The target is a bacterial RidA family protein with the sequence: MQTIFTPNGPAPAGHYSQAVVHQGIVYVAGQLPFDPKDPETLPNDPGEQTRNALNNVRAILEAAGSSLSQVLQMTIYVTDIDHWPAVNTAYADIMGDHRPARAVVPVRDLKSGCLLEVQVIAAT

The starting design is a 76-residue minibinder: SEELERKIEEKVEEVAEEAYEEMKEKYPNDEITVTKDAAVMSDGIVYVYAVAEAKSGKSLKIYRIVEEYTEEELLQ

Here is the predicted structure of the unmutated complex.
């Protein structure tokens, strides 16, 4: 079992790893849409937040020897289902031709200002 | 090694204090918490990091510091 850390993703804000790799599978911690290069700025737009969260996933996957095209399961937690059309547009743009298994789950509040969180399992 | 672990702890405390002071200066009346740790990589790279969160009601501001060292740099 290997834990993953990269400075290109948000440093963990608690007792967890950015990802864990075991037997060829990458388990990525839930990614909020904070930009590690500009941590005090959080866009209000749900599409832009989606791009930030997926860029965090991408950076962590790359550090684990994986990529967005190797995602097996994608779970997207949203604070308001009315944001879903904008989230889905940005998601589809980033993921391109790759279509992982996917769930969208409405939730209550995430950290202040966050409209979504993404959780990913990927192959290496 | 015990010496490497001590040097890492020193750097972790330094970045944690820096993160705390940055957020305390910007948000003097907020509740500030700091998470700090290090990631020691198999290739001899050590990442030292801290995450400071300033909270007031439902408002949350976050500041992150990440510094990179080799084990060799830390032991000098």
């Amino acid at each position: 079992m290997q834990t993953i850390f990269t400075p290109n993703g948000p440093a963990p804000a608690g007792h967890y790893s950015q990802a864990v790799v075991h037997q060829g599978i990458v388990y990525v911690a839930g990614q909020l849409p904070f930009d590690p290069k500009d941590p005090e700025t959080l866009p209000n737009d749900p599409g832009e937040q989606t791009r930030n969260a997926l860029n965090n996933v991408r950076a962590i996957l790359e550090a684990a020897g994986s990529s967005l095209s190797q995602v097996l399961q994608m779970t997207i937690y949203v604070t308001d289902i009315d944001h879903w059309p904008a989230v889905n547009t940005a998601y589809a743009d980033i993921m391109g031709d790759h279509r992982p298994a996917r769930a969208v789950v409405p939730v209550r509040d995430l950290k202040s200002g966050c409209l979504l969180e993404v959780q990913v399992i990927a192959a290496t | 090694s015990e010496e490497l672990e001590r040097k890492i702890e020193e750097k972790v405390e330094e970045v944690a204090e820096e993160a705390y002071e940055e957020m305390k200066e910007k948000y003097p009346n907020d509740e500030i918490t700091v998470t700090k740790d290090a990631a020691v990589m198999s290739d001899g790279i050590v990442y030292v990091y801290a995450v400071a969160e300033a909270k007031s009601g439902k408002s949350l501001k976050i500041y992150r510091i990440v510094e990179e060292y080799t084990e060799e740099e830390l032991l000098q």

All structures and binding effects described here are computed predictions; none has been measured.

Round 1 makes the binder substitutions M23->K + T35->L + L60->S. M23, in the first helix, grazes target E40; T35, on strand 1, rests against target A13 and G14; and L60, on strand 3, lies along target K111. The variant ranks lower, so the starting sequence remains the working design. It cannot be placed reliably on the target, which leaves the cause unresolved.

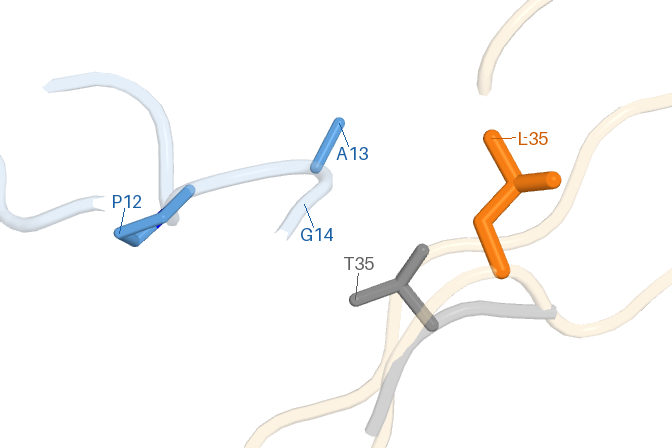
T35->L beside target P12, A13 and G14, with the old side chain gray, the new one orange and target residues blue. These views use one predicted model apiece and draw its polar contacts as dashes; the discussion ignores those that don't recur across predictions.

Round 2 alters strand 2 with Y47->F + E53->R. Y47 covers target F5 and P7, and E53 forms a salt bridge with target K111. Computed binding goes down. No dependable complex emerges, but putting a positive charge opposite the lysine is a plausible cost, and the loss of the tyrosine hydroxyl may also matter.

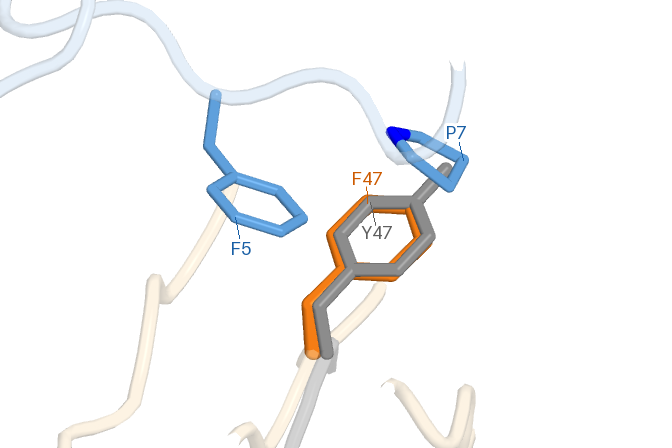
Y47->F with target F5 and P7.

In round 3, A39->G + S59->A changes a strand 1 alanine that touches target F5 and a strand 3 serine that brushes target S112. The pair ranks far worse, and its binding mode is uncertain. Glycine removes the methyl group facing F5 and tends to destabilize strands, although its effect cannot be separated from that of S59->A.

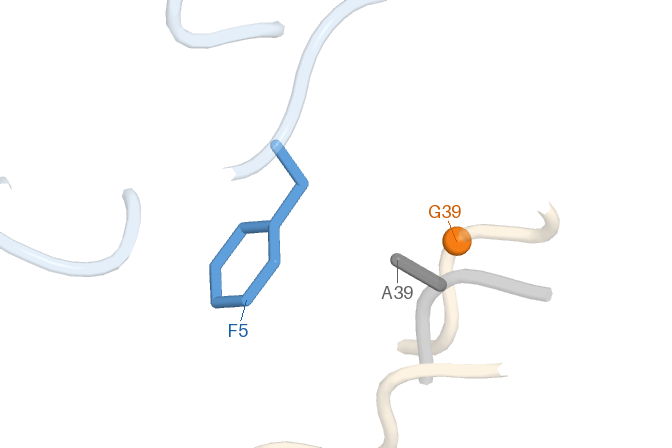
A39->G next to target F5.

Round 4 tests L60->K alone, replacing the strand 3 leucine that leans on target K111. The substitution is expected to hurt. The new lysine sits close to K111, so repulsion is a likely reason. Binder K58 also loses its backbone hydrogen bond to target S112, and binder R64 comes away from target P10.

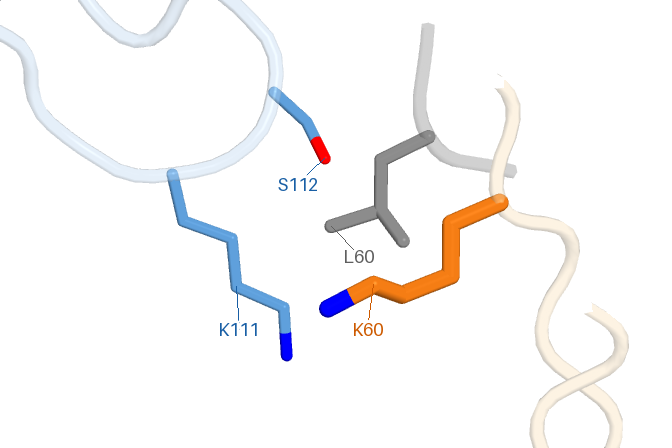
L60->K with target K111 and S112.

Round 5 combines T35->F + V51->E + S59->V. T35 meets target A13 and G14, V51 on strand 2 meets target A11 and A13, and S59 skims target S112. This design ranks below the working design. F35 keeps the threonine's partners, V59 has no stable contact, and E51 retains A13 but trades A11 for a salt bridge with target K111. Contacts appear elsewhere with target D109, S112 and P39, while binder R64 loses its hydrogen bond to A11 and binder V66 leaves target F5. The losses around A11 and F5 may outweigh the gains.

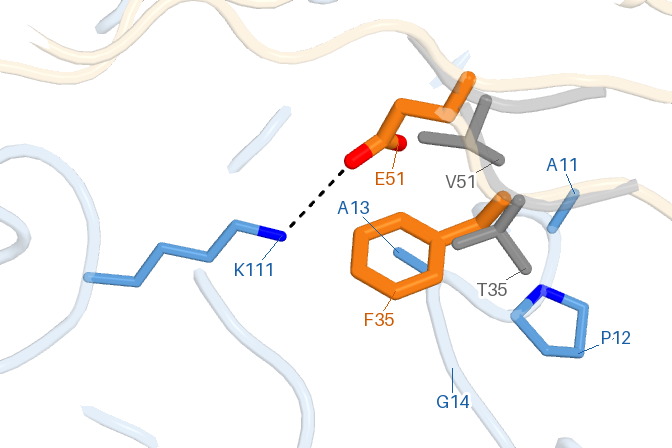
T35->F + V51->E with target A11, P12, A13, G14 and K111.

Round 6 introduces K26->D + V51->Y + I62->M. K26, in the first helix, pairs with target E40; V51 sits against target A11 and A13; and I62, on strand 3, contacts target F34. Computed binding drops sharply, and the modelled placement is unreliable. Aspartate could repel E40 and tyrosine could crowd the alanines, but neither effect is isolated.

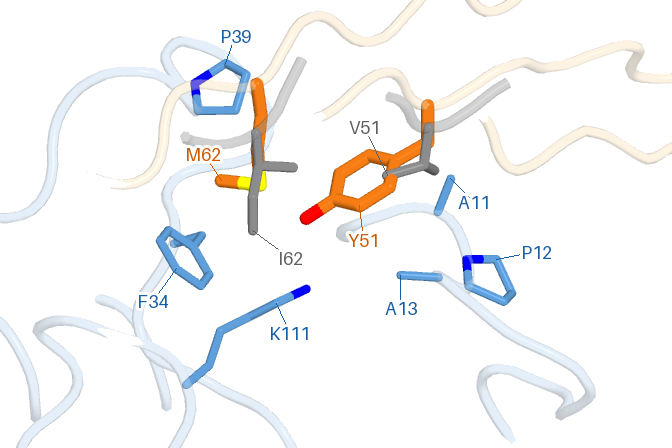
V51->Y + I62->M among target A11, P12, A13, F34, P39 and K111.

Round 7 applies T35->I + Y47->R + K58->I. T35 lies on target A13 and G14, Y47 lies on target F5 and P7, and the loop residue K58 makes a backbone hydrogen bond to target S112. The result ranks much lower. There is no trustworthy structure to interpret, though a charged arginine seems poorly suited to the nonpolar patch that Y47 covers.

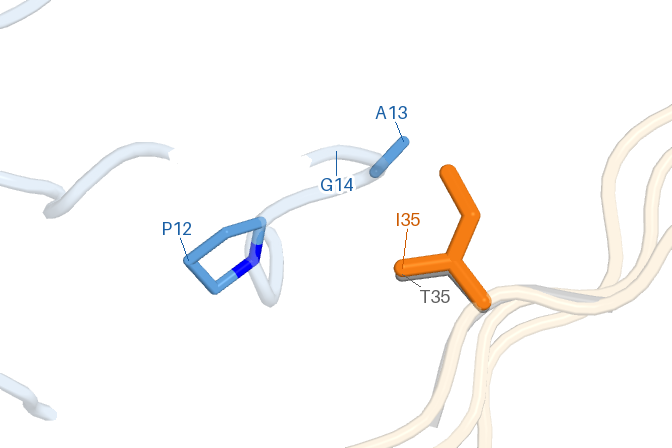
T35->I, superimposed on the working design's pose, with target P12, A13 and G14.

Round 8 makes T35->K + E53->Y + R64->M. T35 faces target A13 and G14, and E53 pairs with target K111. R64, on strand 3, touches target P10 and hydrogen-bonds to the backbone of target A11. Together the substitutions are expected to hurt badly. The new contacts cannot be assigned, but tyrosine cannot keep the salt bridge, nor methionine the hydrogen bond, and either loss may contribute.

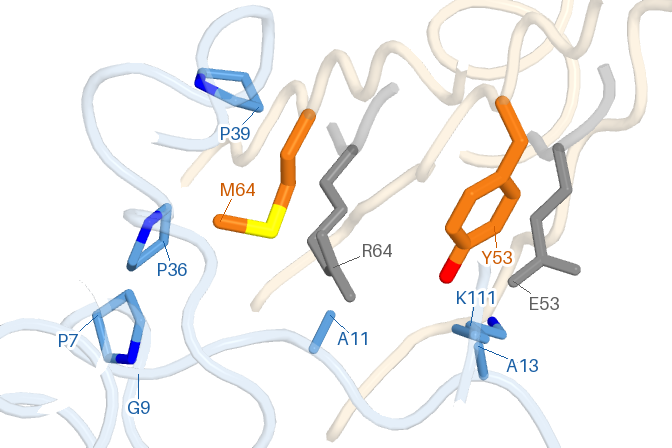
R64->M + E53->Y with target P7, G9, A11, A13, P36, P39 and K111.

Round 9 returns to the leucine against target K111 with L60->Y. The ranking is essentially unchanged, and the substitution is not kept. Y60 only grazes target S112, while binder K58 loses its bond to S112 and binder V66 its contact with target F5. The contacts do not explain why these losses cost so little.

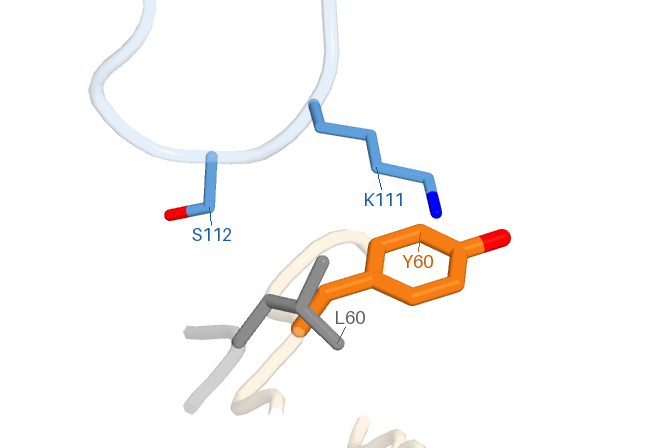
L60->Y near target K111 and S112.

Round 10 tests R64->Y, replacing the arginine that reaches target P10 and the A11 backbone. The variant ranks higher and becomes the working design. Y64 gives up the hydrogen bond but nestles against target P10, A11, P36 and P39, and binder Y27 gains a hydrogen bond to target E40. Aromatic rings stack well on prolines, which probably makes tyrosine a better match for these loops.

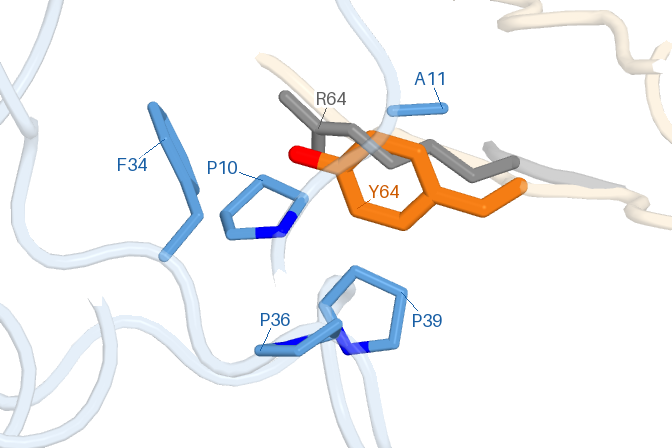
R64->Y with target P10, A11, F34, P36 and P39.

Round 11 changes strand 3 further with L60->F + I62->V + Y63->W. L60 touches target K111, I62 now touches target F34 and P39, and Y63 has no lasting contact. Computed binding goes up, and all three are carried forward. F60 reaches F34 as well as K111, V62 keeps the isoleucine's partners, and W63 settles on target P39 and E40. Broader aromatic packing is the likely benefit, though no single substitution can take the credit.

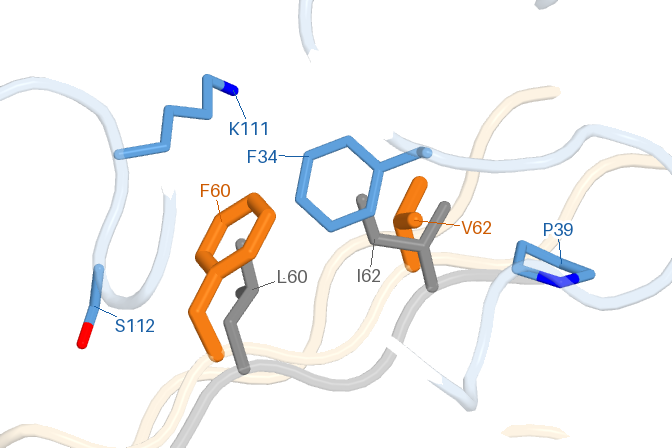
I62->V + L60->F with target F34, P39, K111 and S112.

In round 12, E22->R + D30->F alters a helix residue and a loop residue, neither of which engages the target consistently. The pair ranks better and joins the working design. R22 forms a salt bridge with target E40, binder K61 gains a hydrogen bond to the E40 backbone, and F30 finds no steady partner. The charge reversal near E40 is the more evident explanation, but an indirect effect of F30 remains possible.

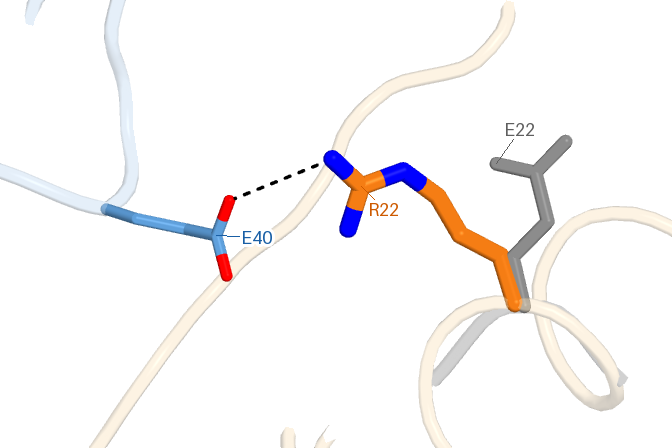
E22->R beside target E40.

Round 13 tries Y64->Q at the ring lying among target P10, A11, P36 and P39. It ranks worse and is dropped. Q64 hydrogen-bonds to the A11 backbone and, of the prolines, keeps only P36. The bond to the target E40 backbone shifts from binder K61 to the backbone of V62. As with arginine, a hydrogen bond at this position appears to be worth less than the tyrosine's packing.

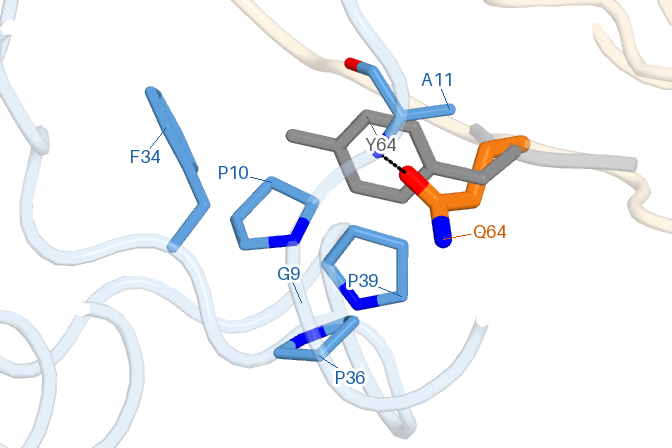
Y64->Q with target G9, P10, A11, F34, P36 and P39.

Round 14 makes Y27->I + K61->R. The loop residue Y27 both touches and hydrogen-bonds to target E40, whose backbone accepts a bond from K61 on strand 3. Predicted binding goes down. Neither new side chain holds a stable contact, and binder R22, M41 and V62 lose their links to target E40, F5 and P39, respectively. The interactions around E40 may therefore depend on one another.

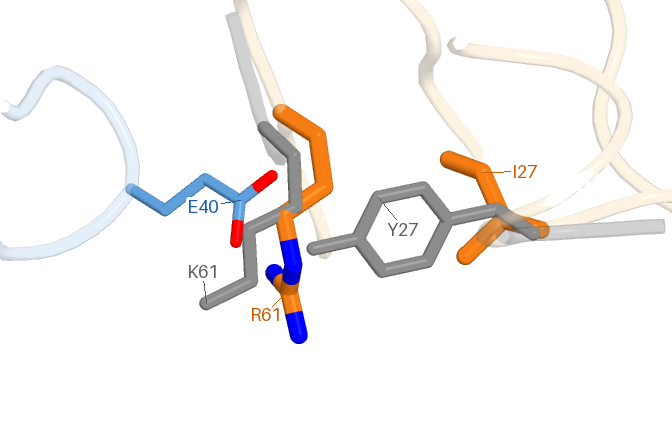
Y27->I + K61->R around target E40.

Round 15 pairs F60->Q + V66->L on strand 3, where F60 spans target F34 and K111 and V66 touches target F5. The design ranks far lower. Q60 contacts K111 and target S112 but not F34, L66 extends to target P7, and binder K58 gains a salt bridge with target D109. Binder K26 loses its packing against target E40, Y27 its hydrogen bond to E40, and M41 its contact with F5. These scattered losses suggest a shift in how the binder sits.

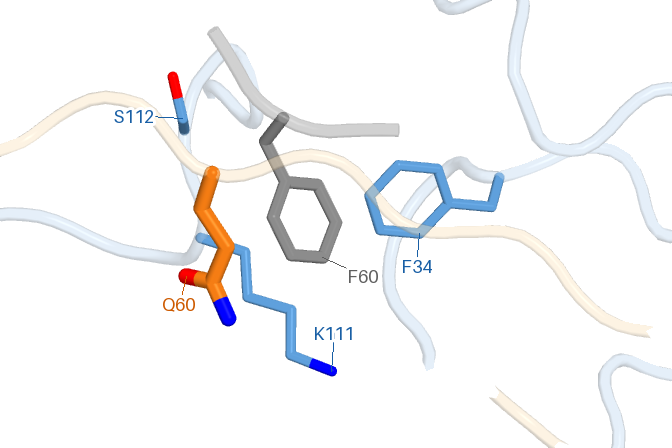
F60->Q with target F34, K111 and S112.

Round 16 takes F60->Q on its own, again removing the ring from target F34 and K111. It ranks lower than the working design. Q60 keeps only K111, and binder M41, K61 and V62 lose their contacts with target F5, E40 and P39, respectively. Nonpolar contact with F34 probably helps seat the sheet. The milder decline than in round 15 implies that V66->L adds a cost, at least alongside Q60.

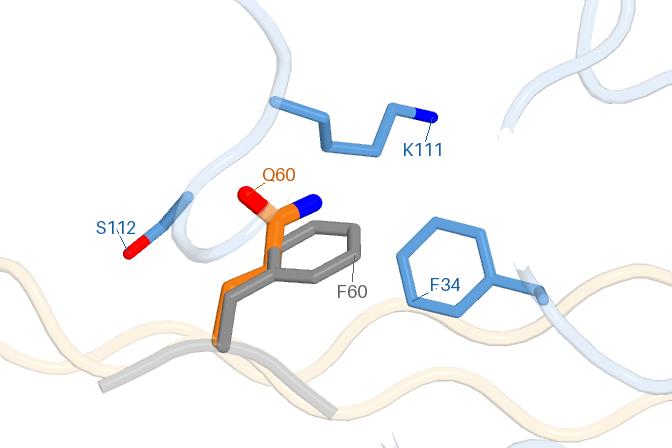
F60->Q as a single substitution, with target F34, K111 and S112.

Round 17 introduces T35->R + Y49->L. T35 rests on target A13 and G14, and Y49, on strand 2, covers target F5, A11 and P12. Computed binding falls steeply. R35 touches A13 and hydrogen-bonds to its backbone but leaves G14, L49 keeps the tyrosine's partners and adds A13, and binder K61 loses its bond to target E40. These modest changes do not account for so large a drop; a poorer fit of shapes is one possibility.

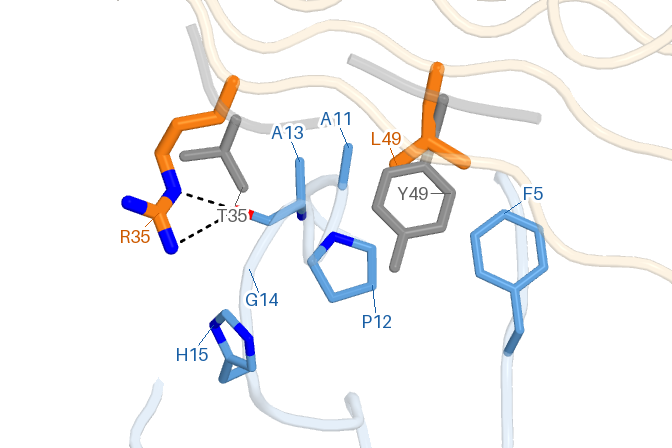
Y49->L + T35->R with target F5, A11, P12, A13, G14 and H15.

Round 18 tests M41->Q + S42->Q + W63->F. M41, on strand 1, touches target F5; the loop residue S42 has no regular partner; and W63 lies over target P39 and E40. The combination ranks much worse. Q41 leaves F5, Q42 hydrogen-bonds to the F5 backbone, and F63 scarcely reaches P39 and E40. Binder R22 loses its salt bridge, and binder T35 bonds to the target A13 backbone while ceding its packing on A13 and G14 to binder K36. Reduced coverage of F5 and P39 plausibly contributes.

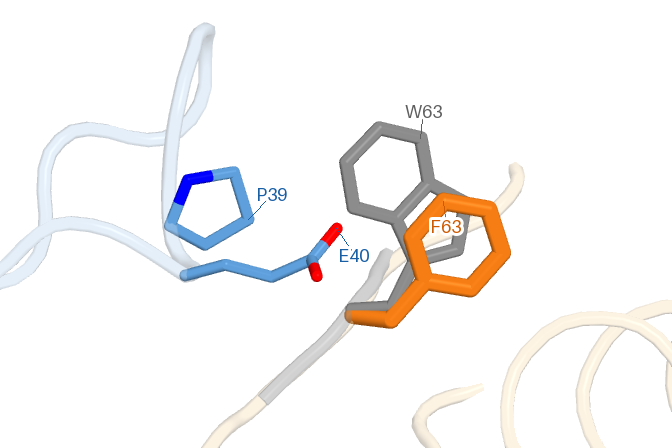
W63->F with target P39 and E40.

The best design overall comes from round 12. It carries E22->R + D30->F + L60->F + I62->V + Y63->W + R64->Y, ranks far higher than the start, and has a confidently predicted interface. Its sequence is: SEELERKIEEKVEEVAEEAYERMKEKYPNFEITVTKDAAVMSDGIVYVYAVAEAKSGKSFKVWYIVEEYTEEELLQ

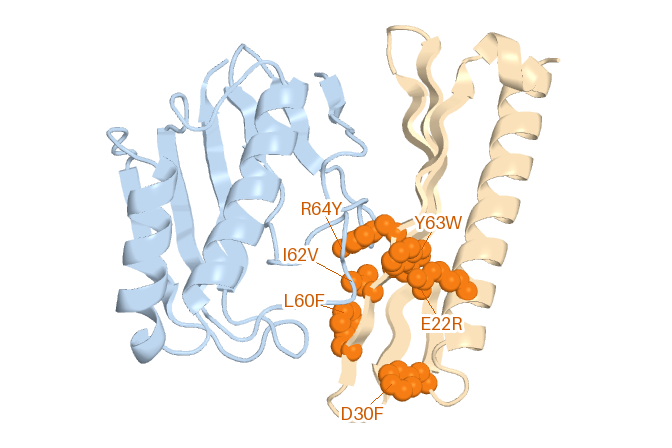
The whole final complex, with the target pale blue, the binder pale orange and side chains that differ from the start as orange spheres.

The predictions favor a binder that lays a largely nonpolar sheet across the target's loops and matches the charges at the rim. The clearest preferences are on strand 3. Tyrosine at 64, among target P10, P36 and P39, ranks above arginine or glutamine. Phenylalanine at 60, against target F34 and K111, ranks above glutamine, although a ring alone may not suffice, since tyrosine there brings no gain in the starting design. V62 and W63 cover target P39, with support only from combined substitutions.

On the rest of the sheet, the favored design keeps A39, M41, Y47, Y49 and V66 around target F5, and the compact T35 and V51 against the target's A11 to G14 loop. At the rim, binder R22, K26, Y27 and K61 offer positive charge and hydrogen bonds to target E40, while binder E53 pairs with target K111 and K58 bonds to target S112.

The predictions argue against lysine at 60, next to target K111, and against glutamine in place of the rings at 60 and 64. More tentatively, because these changes come only in combinations, they disfavor larger side chains at 35, 51 and 66, glycine at 39, an acid at 26, loss of the acid at 53, a smaller ring at 63, and replacement of M41 or the tyrosines at 27, 47 and 49.